Target, a GntR-family transcriptional regulator from Catonella (possibly a single domain): MAWSLDEGLPIYPQLMDEIRRRIVTEVYKAGDRIPSVRELAAEAEVNANTMQKALSELEREELLVTMRSTGRTVTQDVEKIKGTKKTMAEREISRCMTYMRELGYSMEEIQNLIANYKA

Starting binder, a nanobody numbered sequentially along its chain: QVQLQESGGGLVQAGGSLRLSCATSTHNLSRYDMAWFRQAPGKEREFVAVLWSRIDIADYANSVKNRFTISRDNAKNTVYLQMNSLKPEDTAVYYCAASPVGLLFSGTLGYDNWGQGTQVTVSS

The two are predicted to dock like this:
């Protein structure tokens, strides 16, 4: 699976967000083992230490769980996964709204653009 | 919130070095992810370097990797950017920024707290 990292931006948060995305879109399903640090670092073409730090942070957030016998797995707490998905969506909405207000759009205009939007 | 003041900019010949300083009003740098950004005339502000305080690692834009080093002195509550092997394309106003640890957006750092900037000019 390809990684789409922007080398002009900090790598660390991009690693965490891609793994979060894989979890919330069920590329990695609840309870599933994820690839090793070495495999993920090779796939992303990043330093293994940076990948390790990213995975450890996701463990601190309780999105990943490490068990001696099973390695690193996605949490079975589906409410945690749903909460992560919601937080990611709210972050994108906030980013979008901020920029549109900078362009001078009113809330009513934004609502109309959204209502008429076609993917 | 935290007050930031950059210093150390100036005129330098290509290949030269400068060290930028960012004096902070905080008593605890470890509560912040400190970063440097830069803006050349007519261009958008771009990321240069960040020090991720919780995990104690530095992260760099590819264009400055292996030439620039971000560091800090916790006793002086000061962050540094050591810039070596400077190129004319490094000419910009350099800004220090702070964000409380744990506030992250993918790829685009949501920094709300900035210094006033210091000019770096690299002559060919």
């Amino acid at each position: 699976m390809a990684w789409s990292l922007d080398e002009g931006l900090p790598i660390y948060p991009q690693l965490m967000d891609e793994i979060r995305r894989r979890i919330v879109t069920e590329v990695y399903k609840a309870g599933d083992r994820i690839p090793s640090v070495r495999e993920l670092a090779a796939e992303a073409e990043v330093n293994a230490n940076t990948m390790q730090k990213a995975l450890s942070e996701l463990e601190r957030e309780e999105l990943l769980v490490t068990m001696r016998s099973t390695g690193r797995t996605v949490t079975q707490d589906v409410e945690k996964i749903k909460g992560t998905k919601k937080t990611m969506a709210e972050r994108e909405i906030s980013r979008c709204m901020t920029y549109m207000r900078e362009l001078g759009y009113s809330m009513e205009e934004i609502q109309n653009l959204i209502a008429n939007y076609k993917a | 919130q935290v007050q930031l003041q950059e210093s150390g900019g100036g005129l330098v010949q290509a290949g030269g070095s400068l060290r930028l300083s960012c004096a902070t009003s905080t008593h605890n740098l470890s509560r912040y992810d400190m970063a440097w950004f830069r803006q050349a005339p007519g261009k958008e502000r771009e990321f240069v370097a960040v020090l991720w305080s919780r995990i104690d690692i530095a992260d760099y834009a590819n264009s400055v990797k292996n030439r620039f080093t971000i560091s800090r002195d916790n006793a002086k509550n000061t962050v540094y950017l050591q810039m070596n092997s400077l190129k004319p394309e490094d000419t910009a106003v350099y800004y220090c920024a702070a964000s409380p640890v744990g506030l992250l957006f993918s790829g685009t750092l949501g920094y709300d707290n900035w210094g006033q900037g210091t000019q770096v000019t690299v002559s060919s």

The site comprised a target loop from Glu7 to Pro10, the helical residues Ile11 to Pro13 just beyond it, and other helical positions including Lys53, Glu57, Arg60, Arg91 and Arg95. The nanobody initially met the target through CDR2, nearby framework residues and part of CDR3. All structures and outcomes here are model predictions, untested by experiment.

## Round 1: S106L

S106L was predicted to weaken binding greatly. In CDR3, Ser106 had hydrogen-bonded to the target's Asp17, and with leucine there the complex had no reliable pose. Leucine's side chain cannot form that bond and probably suited these charged surroundings poorly. The starting sequence remained the working design.

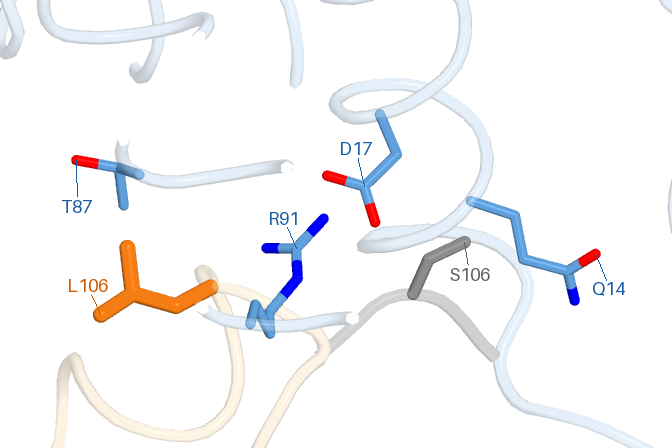
S106L on the earlier pose, with the old side chain gray, the new one orange and target residues, including Asp17 and Arg91, blue. These views use one predicted model apiece and draw its polar contacts as dashes; some don't hold up in repeat predictions, and the text doesn't count them.

## Round 2: V50F

For V50F, the modelled effect on binding was strongly unfavorable. Val50 in CDR2 had rested against the target's Pro10, whereas the variant found no convincing placement. Phenylalanine is also hydrophobic, so its extra bulk was the likelier problem. Valine stayed.

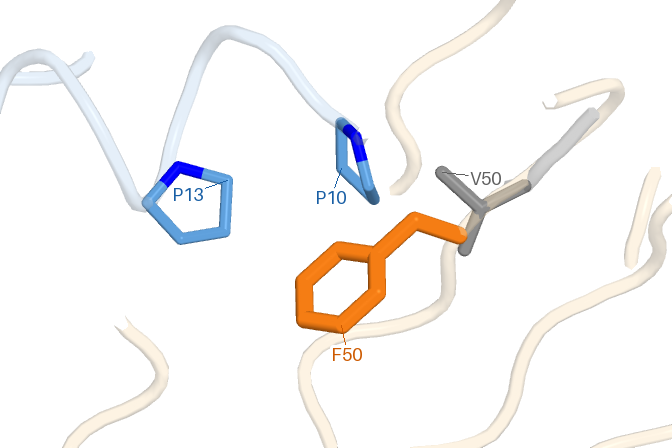
V50F beside target Pro10 and Pro13.

## Round 3: D59N

The D59N variant was expected to bind far more weakly than the working design. Asp59 in CDR2 had packed against the target's Pro10 and Ile11 and hydrogen-bonded to the backbone of Ile11 and Tyr12. Asparagine, despite its similar size, left the pose uncertain and was dropped. Backbone NH groups at the start of a helix are good partners for a carboxylate, so a neutral amide may have been a poor replacement.

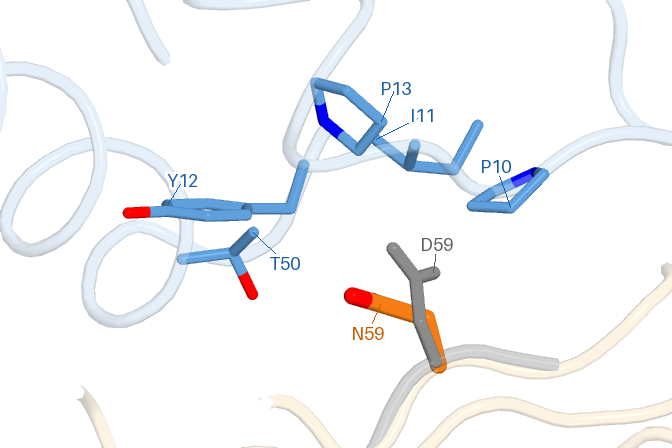
D59N on the earlier pose, near target Pro10, Ile11 and Tyr12.

## Round 4: G107E

In predicted binding, the G107E variant was essentially unchanged. Gly107 in CDR3 had only grazed the target's Leu9, and glutamate found no lasting partner. The position apparently had room for a side chain but gained nothing from this one, and glycine was retained.

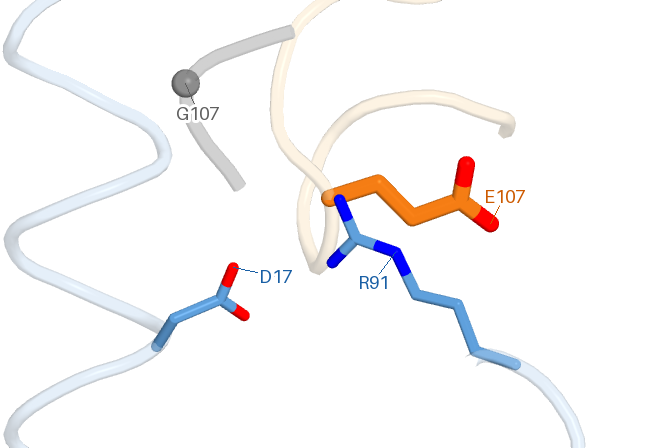
G107E near target Asp17 and Arg91, with the old binder laid onto the new pose.

## Round 5: I57V

Computationally, the binder carrying I57V bound much less favorably than the working design. Ile57 in CDR2 had leaned on the target's Lys53, whose long hydrocarbon stem offers a packing surface. Valine, one carbon smaller, gave no dependable pose, perhaps because it lacked the reach. It was not adopted.

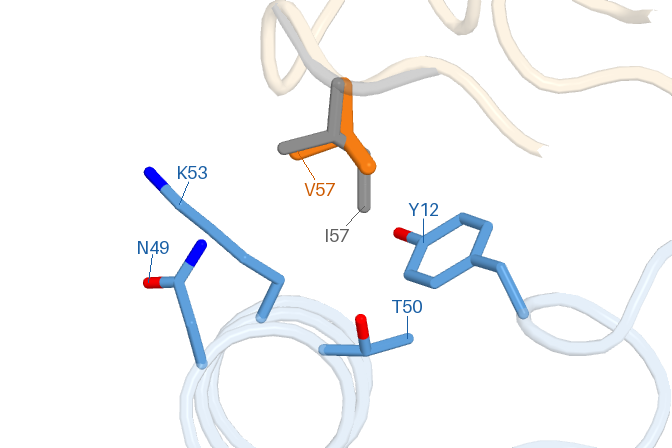
I57V on the earlier pose, near target Tyr12, Thr50 and Lys53.

## Round 6: V50M+F105S

Upon V50M+F105S, the complex was predicted to form far less readily. Val50 had packed against the target's Pro10, while Phe105 in CDR3 had only brushed Pro13. The variant could not be placed with confidence and was discarded. Methionine may have crowded the proline, as suspected for phenylalanine, but losing the ring at binder position 105 could also have mattered.

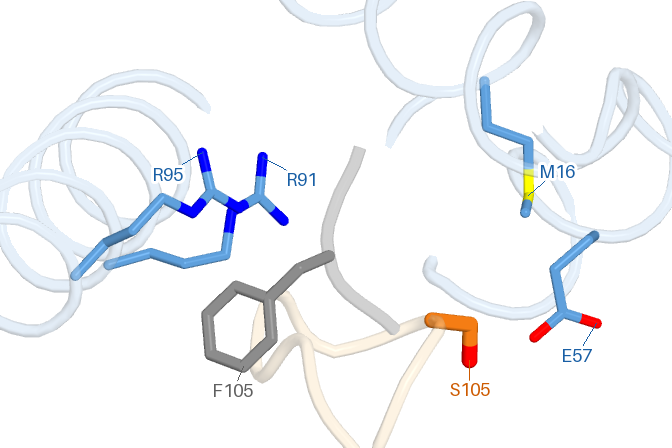
F105S on the earlier pose, with target Met16, Glu57, Arg91 and Arg95.

## Round 7: I55L

I55L sharply weakened predicted binding. Ile55 in CDR2 had lain against the target's Tyr12 and Lys53, and leucine yielded no trustworthy pose. These side chains share size and hydrophobicity but branch at different carbons, so shape seemed to matter, either for packing or for the loop's conformation. Isoleucine remained.

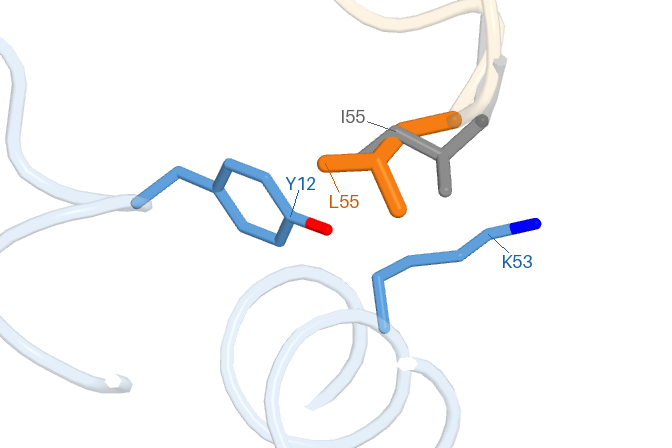
I55L on the earlier pose, beside target Tyr12 and Lys53.

## Round 8: R31S+S106D

The computed effect of R31S+S106D on binding was favorable, and the pair entered the working design. Position 31 in CDR1 had no persistent target contact as either residue. Binder position 106 exchanged its hydrogen bond to the target's Asp17 for a salt bridge with Arg95. That pairing was a plausible source of the gain, although removing the binder's Arg31 could have helped indirectly.

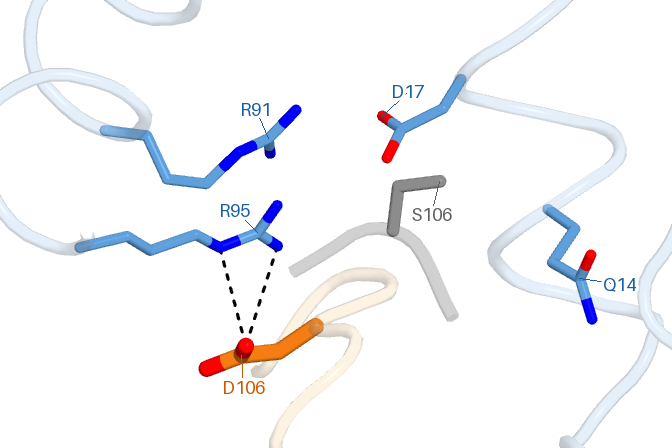
S106D among target Gln14, Asp17, Arg91 and Arg95.

## Round 9: R54S+L104F

Against the new working design, R54S+L104F was predicted to bind much more weakly. Arg54 in CDR2 had formed a salt bridge with the target's Glu57 and packed against Arg60 despite their like charges. Leu104 in CDR3 had scarcely reached the target's Pro13. The variant had no settled pose and was dropped. Losing the salt bridge was the more obvious suspect, but the two effects were not separated.

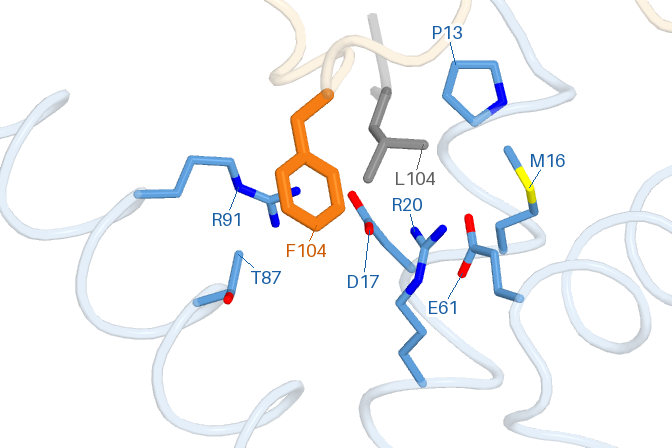
L104F near target Pro13, Met16, Arg20 and Arg91.

## Round 10: W52L+R54E

In predicted binding, the W52L+R54E variant was severely impaired. Trp52 in CDR2 had spread across the target's Pro10, Tyr12 and Pro13, a surface well suited to a broad aromatic ring. Leucine offered less area, while glutamate at binder position 54 risked repelling the target's Glu57. Either could explain the lack of a credible pose, and neither was kept.

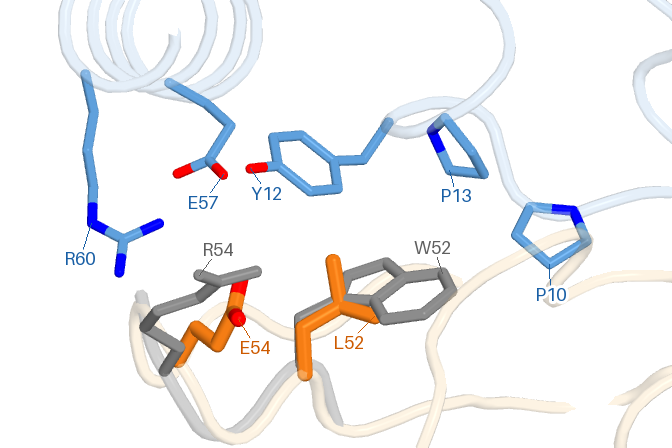
W52L+R54E on the earlier pose, with target Pro10, Tyr12, Pro13, Glu57 and Arg60.

## Round 11: D59Y+G107E

Computationally, the binder carrying D59Y+G107E compared very unfavorably with the working design. Its pose was unresolved, and it was set aside. Since G107E alone had been neutral in the starting sequence, suspicion fell on tyrosine, which replaced the compact carboxylate bonded to the backbone of the target's Ile11 and Tyr12 with a large ring.

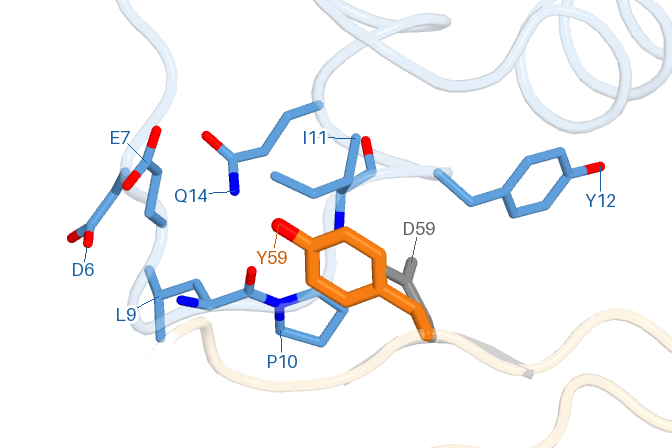
D59Y on the earlier pose, near target Leu9, Pro10, Ile11 and Tyr12.

## Round 12: W52Y+R54K

With W52Y+R54K, the modelled complex formed much less readily. Both substitutions preserved chemical class, yet no reliable pose emerged and both were dropped. Tyrosine may have covered the target's Pro10, Tyr12 and Pro13 less fully, or lysine may have lacked arginine's geometry for pairing with Glu57.

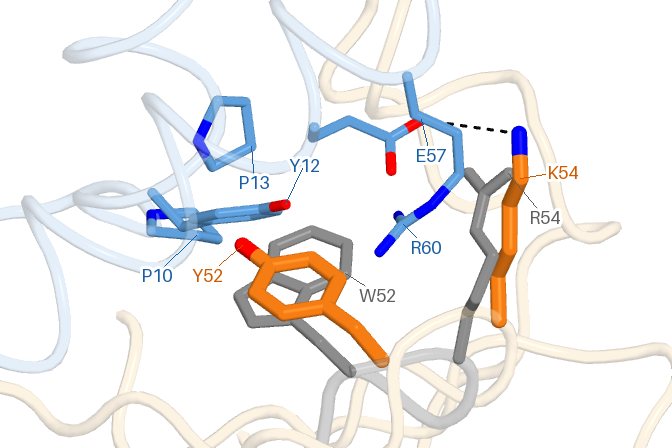
W52Y+R54K beside target Pro10, Tyr12, Pro13, Glu57 and Arg60.

## Round 13: L104P

L104P was predicted to strengthen binding and joined the working design. Leucine had made only glancing contact with the target's Pro13, and proline had no consistent contact of its own. However, the neighboring Phe105 now packed against the target's Pro10, while the binder's Asp106 lost its salt bridge to Arg95. Proline restricts the backbone, so it may have helped by reshaping CDR3. The salt bridge was evidently dispensable in this setting.

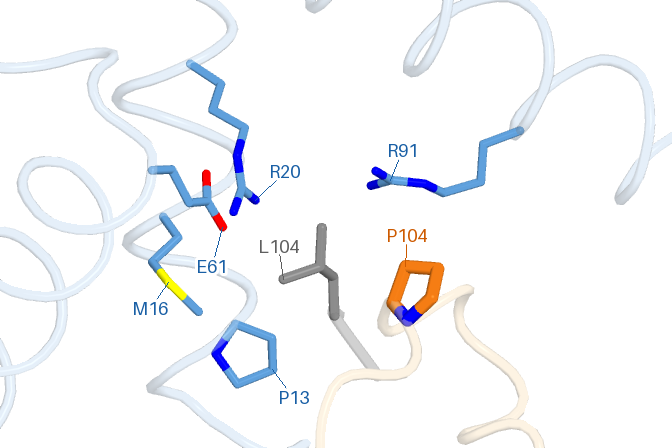
L104P near target Pro13, Met16, Arg20 and Arg91.

## Round 14: I57L+D106N

For I57L+D106N, the expected effect on binding was favorable, and both were carried forward. Ile57 had by then been touching the target's Tyr12, Thr50 and Lys53, of which leucine kept only Tyr12. Asp106 had been packing against the target's Arg91, whereas asparagine hydrogen-bonded to Arg95. The binder also gained hydrogen bonds involving backbone atoms, from Ile55 to the target's Lys53 and from Phe105 to Arg95. These polar contacts may have outweighed the lost packing, though neither substitution could be credited alone.

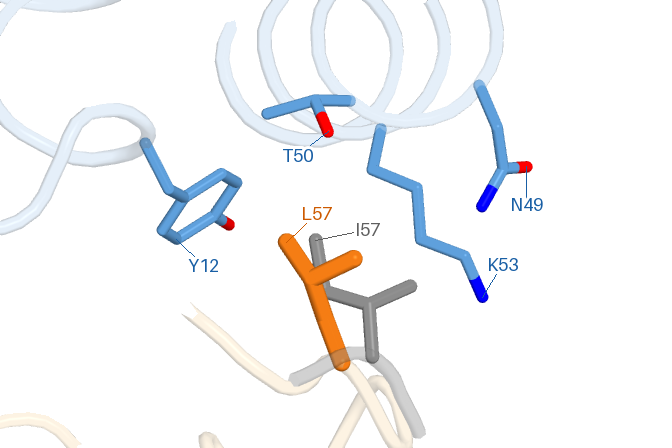
I57L beside target Tyr12, Asn49, Thr50 and Lys53.

## Round 15: D59V+N106T

The D59V+N106T variant was computed to bind far more weakly than the working design. Valine's side chain could not reproduce Asp59's hydrogen bonds to the target backbone, and threonine may have been unable to reach the target's Arg95 as Asn106 had. The pose became uncertain, with the blame unresolved, and the pair was discarded.

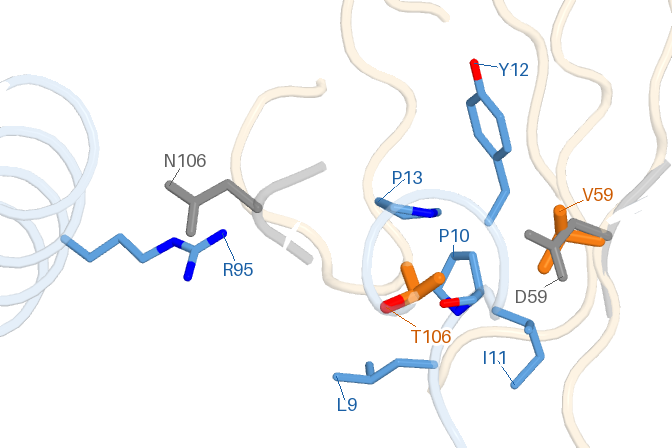
D59V+N106T on the earlier pose, with target Pro10, Ile11, Tyr12 and Arg95.

## Round 16: R54H+D59G

Predicted binding of the R54H+D59G variant was badly impaired, and no convincing pose was found. Histidine, shorter than arginine and mostly neutral, was unlikely to sustain the salt bridge to the target's Glu57. Glycine removed the side chain that had engaged the target's Pro10, Ile11 and Tyr12. Either loss might have sufficed, and the working design stood.

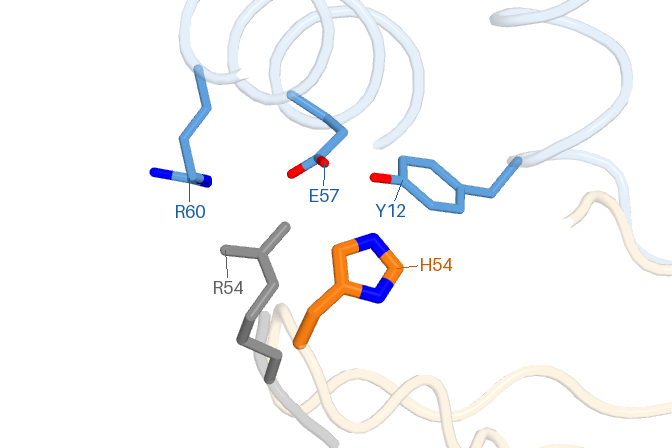
R54H near target Tyr12, Glu57 and Arg60.

## Round 17: P104Y

Computationally, the binder carrying P104Y bound comparably to the working design. Pro104, by now resting on the target's Arg91, gave way to a ring that packed against Tyr12, Pro13, Met16 and Glu57. Meanwhile, the binder's Arg54 stopped packing on Arg60, and its Phe105 lost both the Pro10 contact and the backbone hydrogen bond with Arg95. Gains and losses apparently cancelled, so proline stayed.

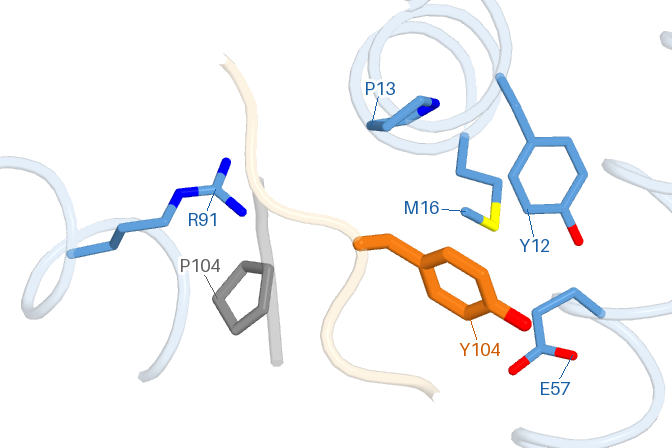
P104Y among target Tyr12, Pro13, Met16, Glu57 and Arg91.

## Round 18: D59E+L109W

Upon D59E+L109W, the complex was predicted to form less readily, and neither substitution was kept. Glutamate preserved the hydrogen bonds to the backbone of the target's Ile11 and Tyr12 and added packing on Tyr12. In CDR3, Leu109 had shifted from the target's Pro10 to Thr98 over earlier rounds, but tryptophan made no sustained contact. In the framework, Ala61 lost its packing on the target's Gly8, and Asn62 lost its packing and backbone-to-backbone hydrogen bond with Glu7. The longer acid or the larger ring may have displaced that edge of the interface.

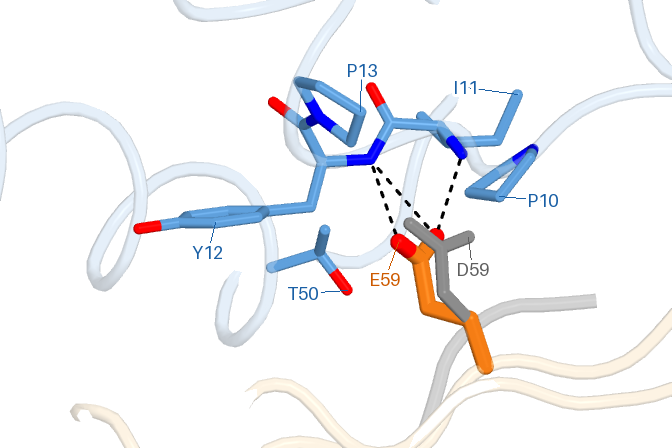
D59E beside target Pro10, Ile11, Tyr12 and Pro13.

## The final design and the target's preferences

The best design came from round 14 and carried R31S+I57L+L104P+S106N. Its modelled interface was confident, and its predicted binding was much better than at the start.

Final sequence: QVQLQESGGGLVQAGGSLRLSCATSTHNLSSYDMAWFRQAPGKEREFVAVLWSRIDLADYANSVKNRFTISRDNAKNTVYLQMNSLKPEDTAVYYCAASPVGLPFNGTLGYDNWGQGTQVTVSS

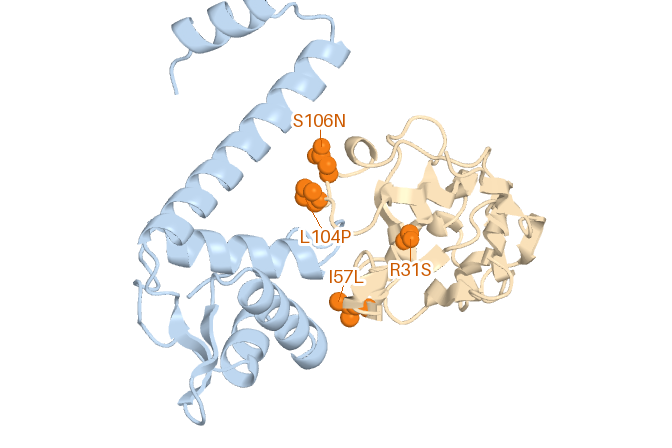
The final complex, with the target pale blue, the binder pale orange and side chains differing from the start shown as orange spheres.

The predictions favored a close hydrophobic fit around the target's Leu9, Pro10, Tyr12 and Pro13, supplied by the binder's Phe47, Val50, Trp52 and Phe105. Val50 was best left small. The binder's Ile55 suited the target's Tyr12 and Lys53, and position 57 accommodated isoleucine or leucine but not valine.

Among polar contacts, they favored a carboxylate at binder position 59, preferably aspartate, against the backbone of the target's Ile11 and Tyr12. They also favored Arg54 opposite the target's Glu57, although Arg54, like Trp52, was only ever changed alongside another residue. The binder's Ala61 and Asn62 held the target's Gly8 and Glu7.

CDR3 offered more latitude. The predictions favored proline at 104, with tyrosine comparable, and a small polar residue such as asparagine at 106 near the target's Arg95, while Leu109 rested on Thr98. They argued against leucine at 106, added bulk at 50, removing the charge at 59, and assuming that a conservative substitution in CDR2 would be harmless.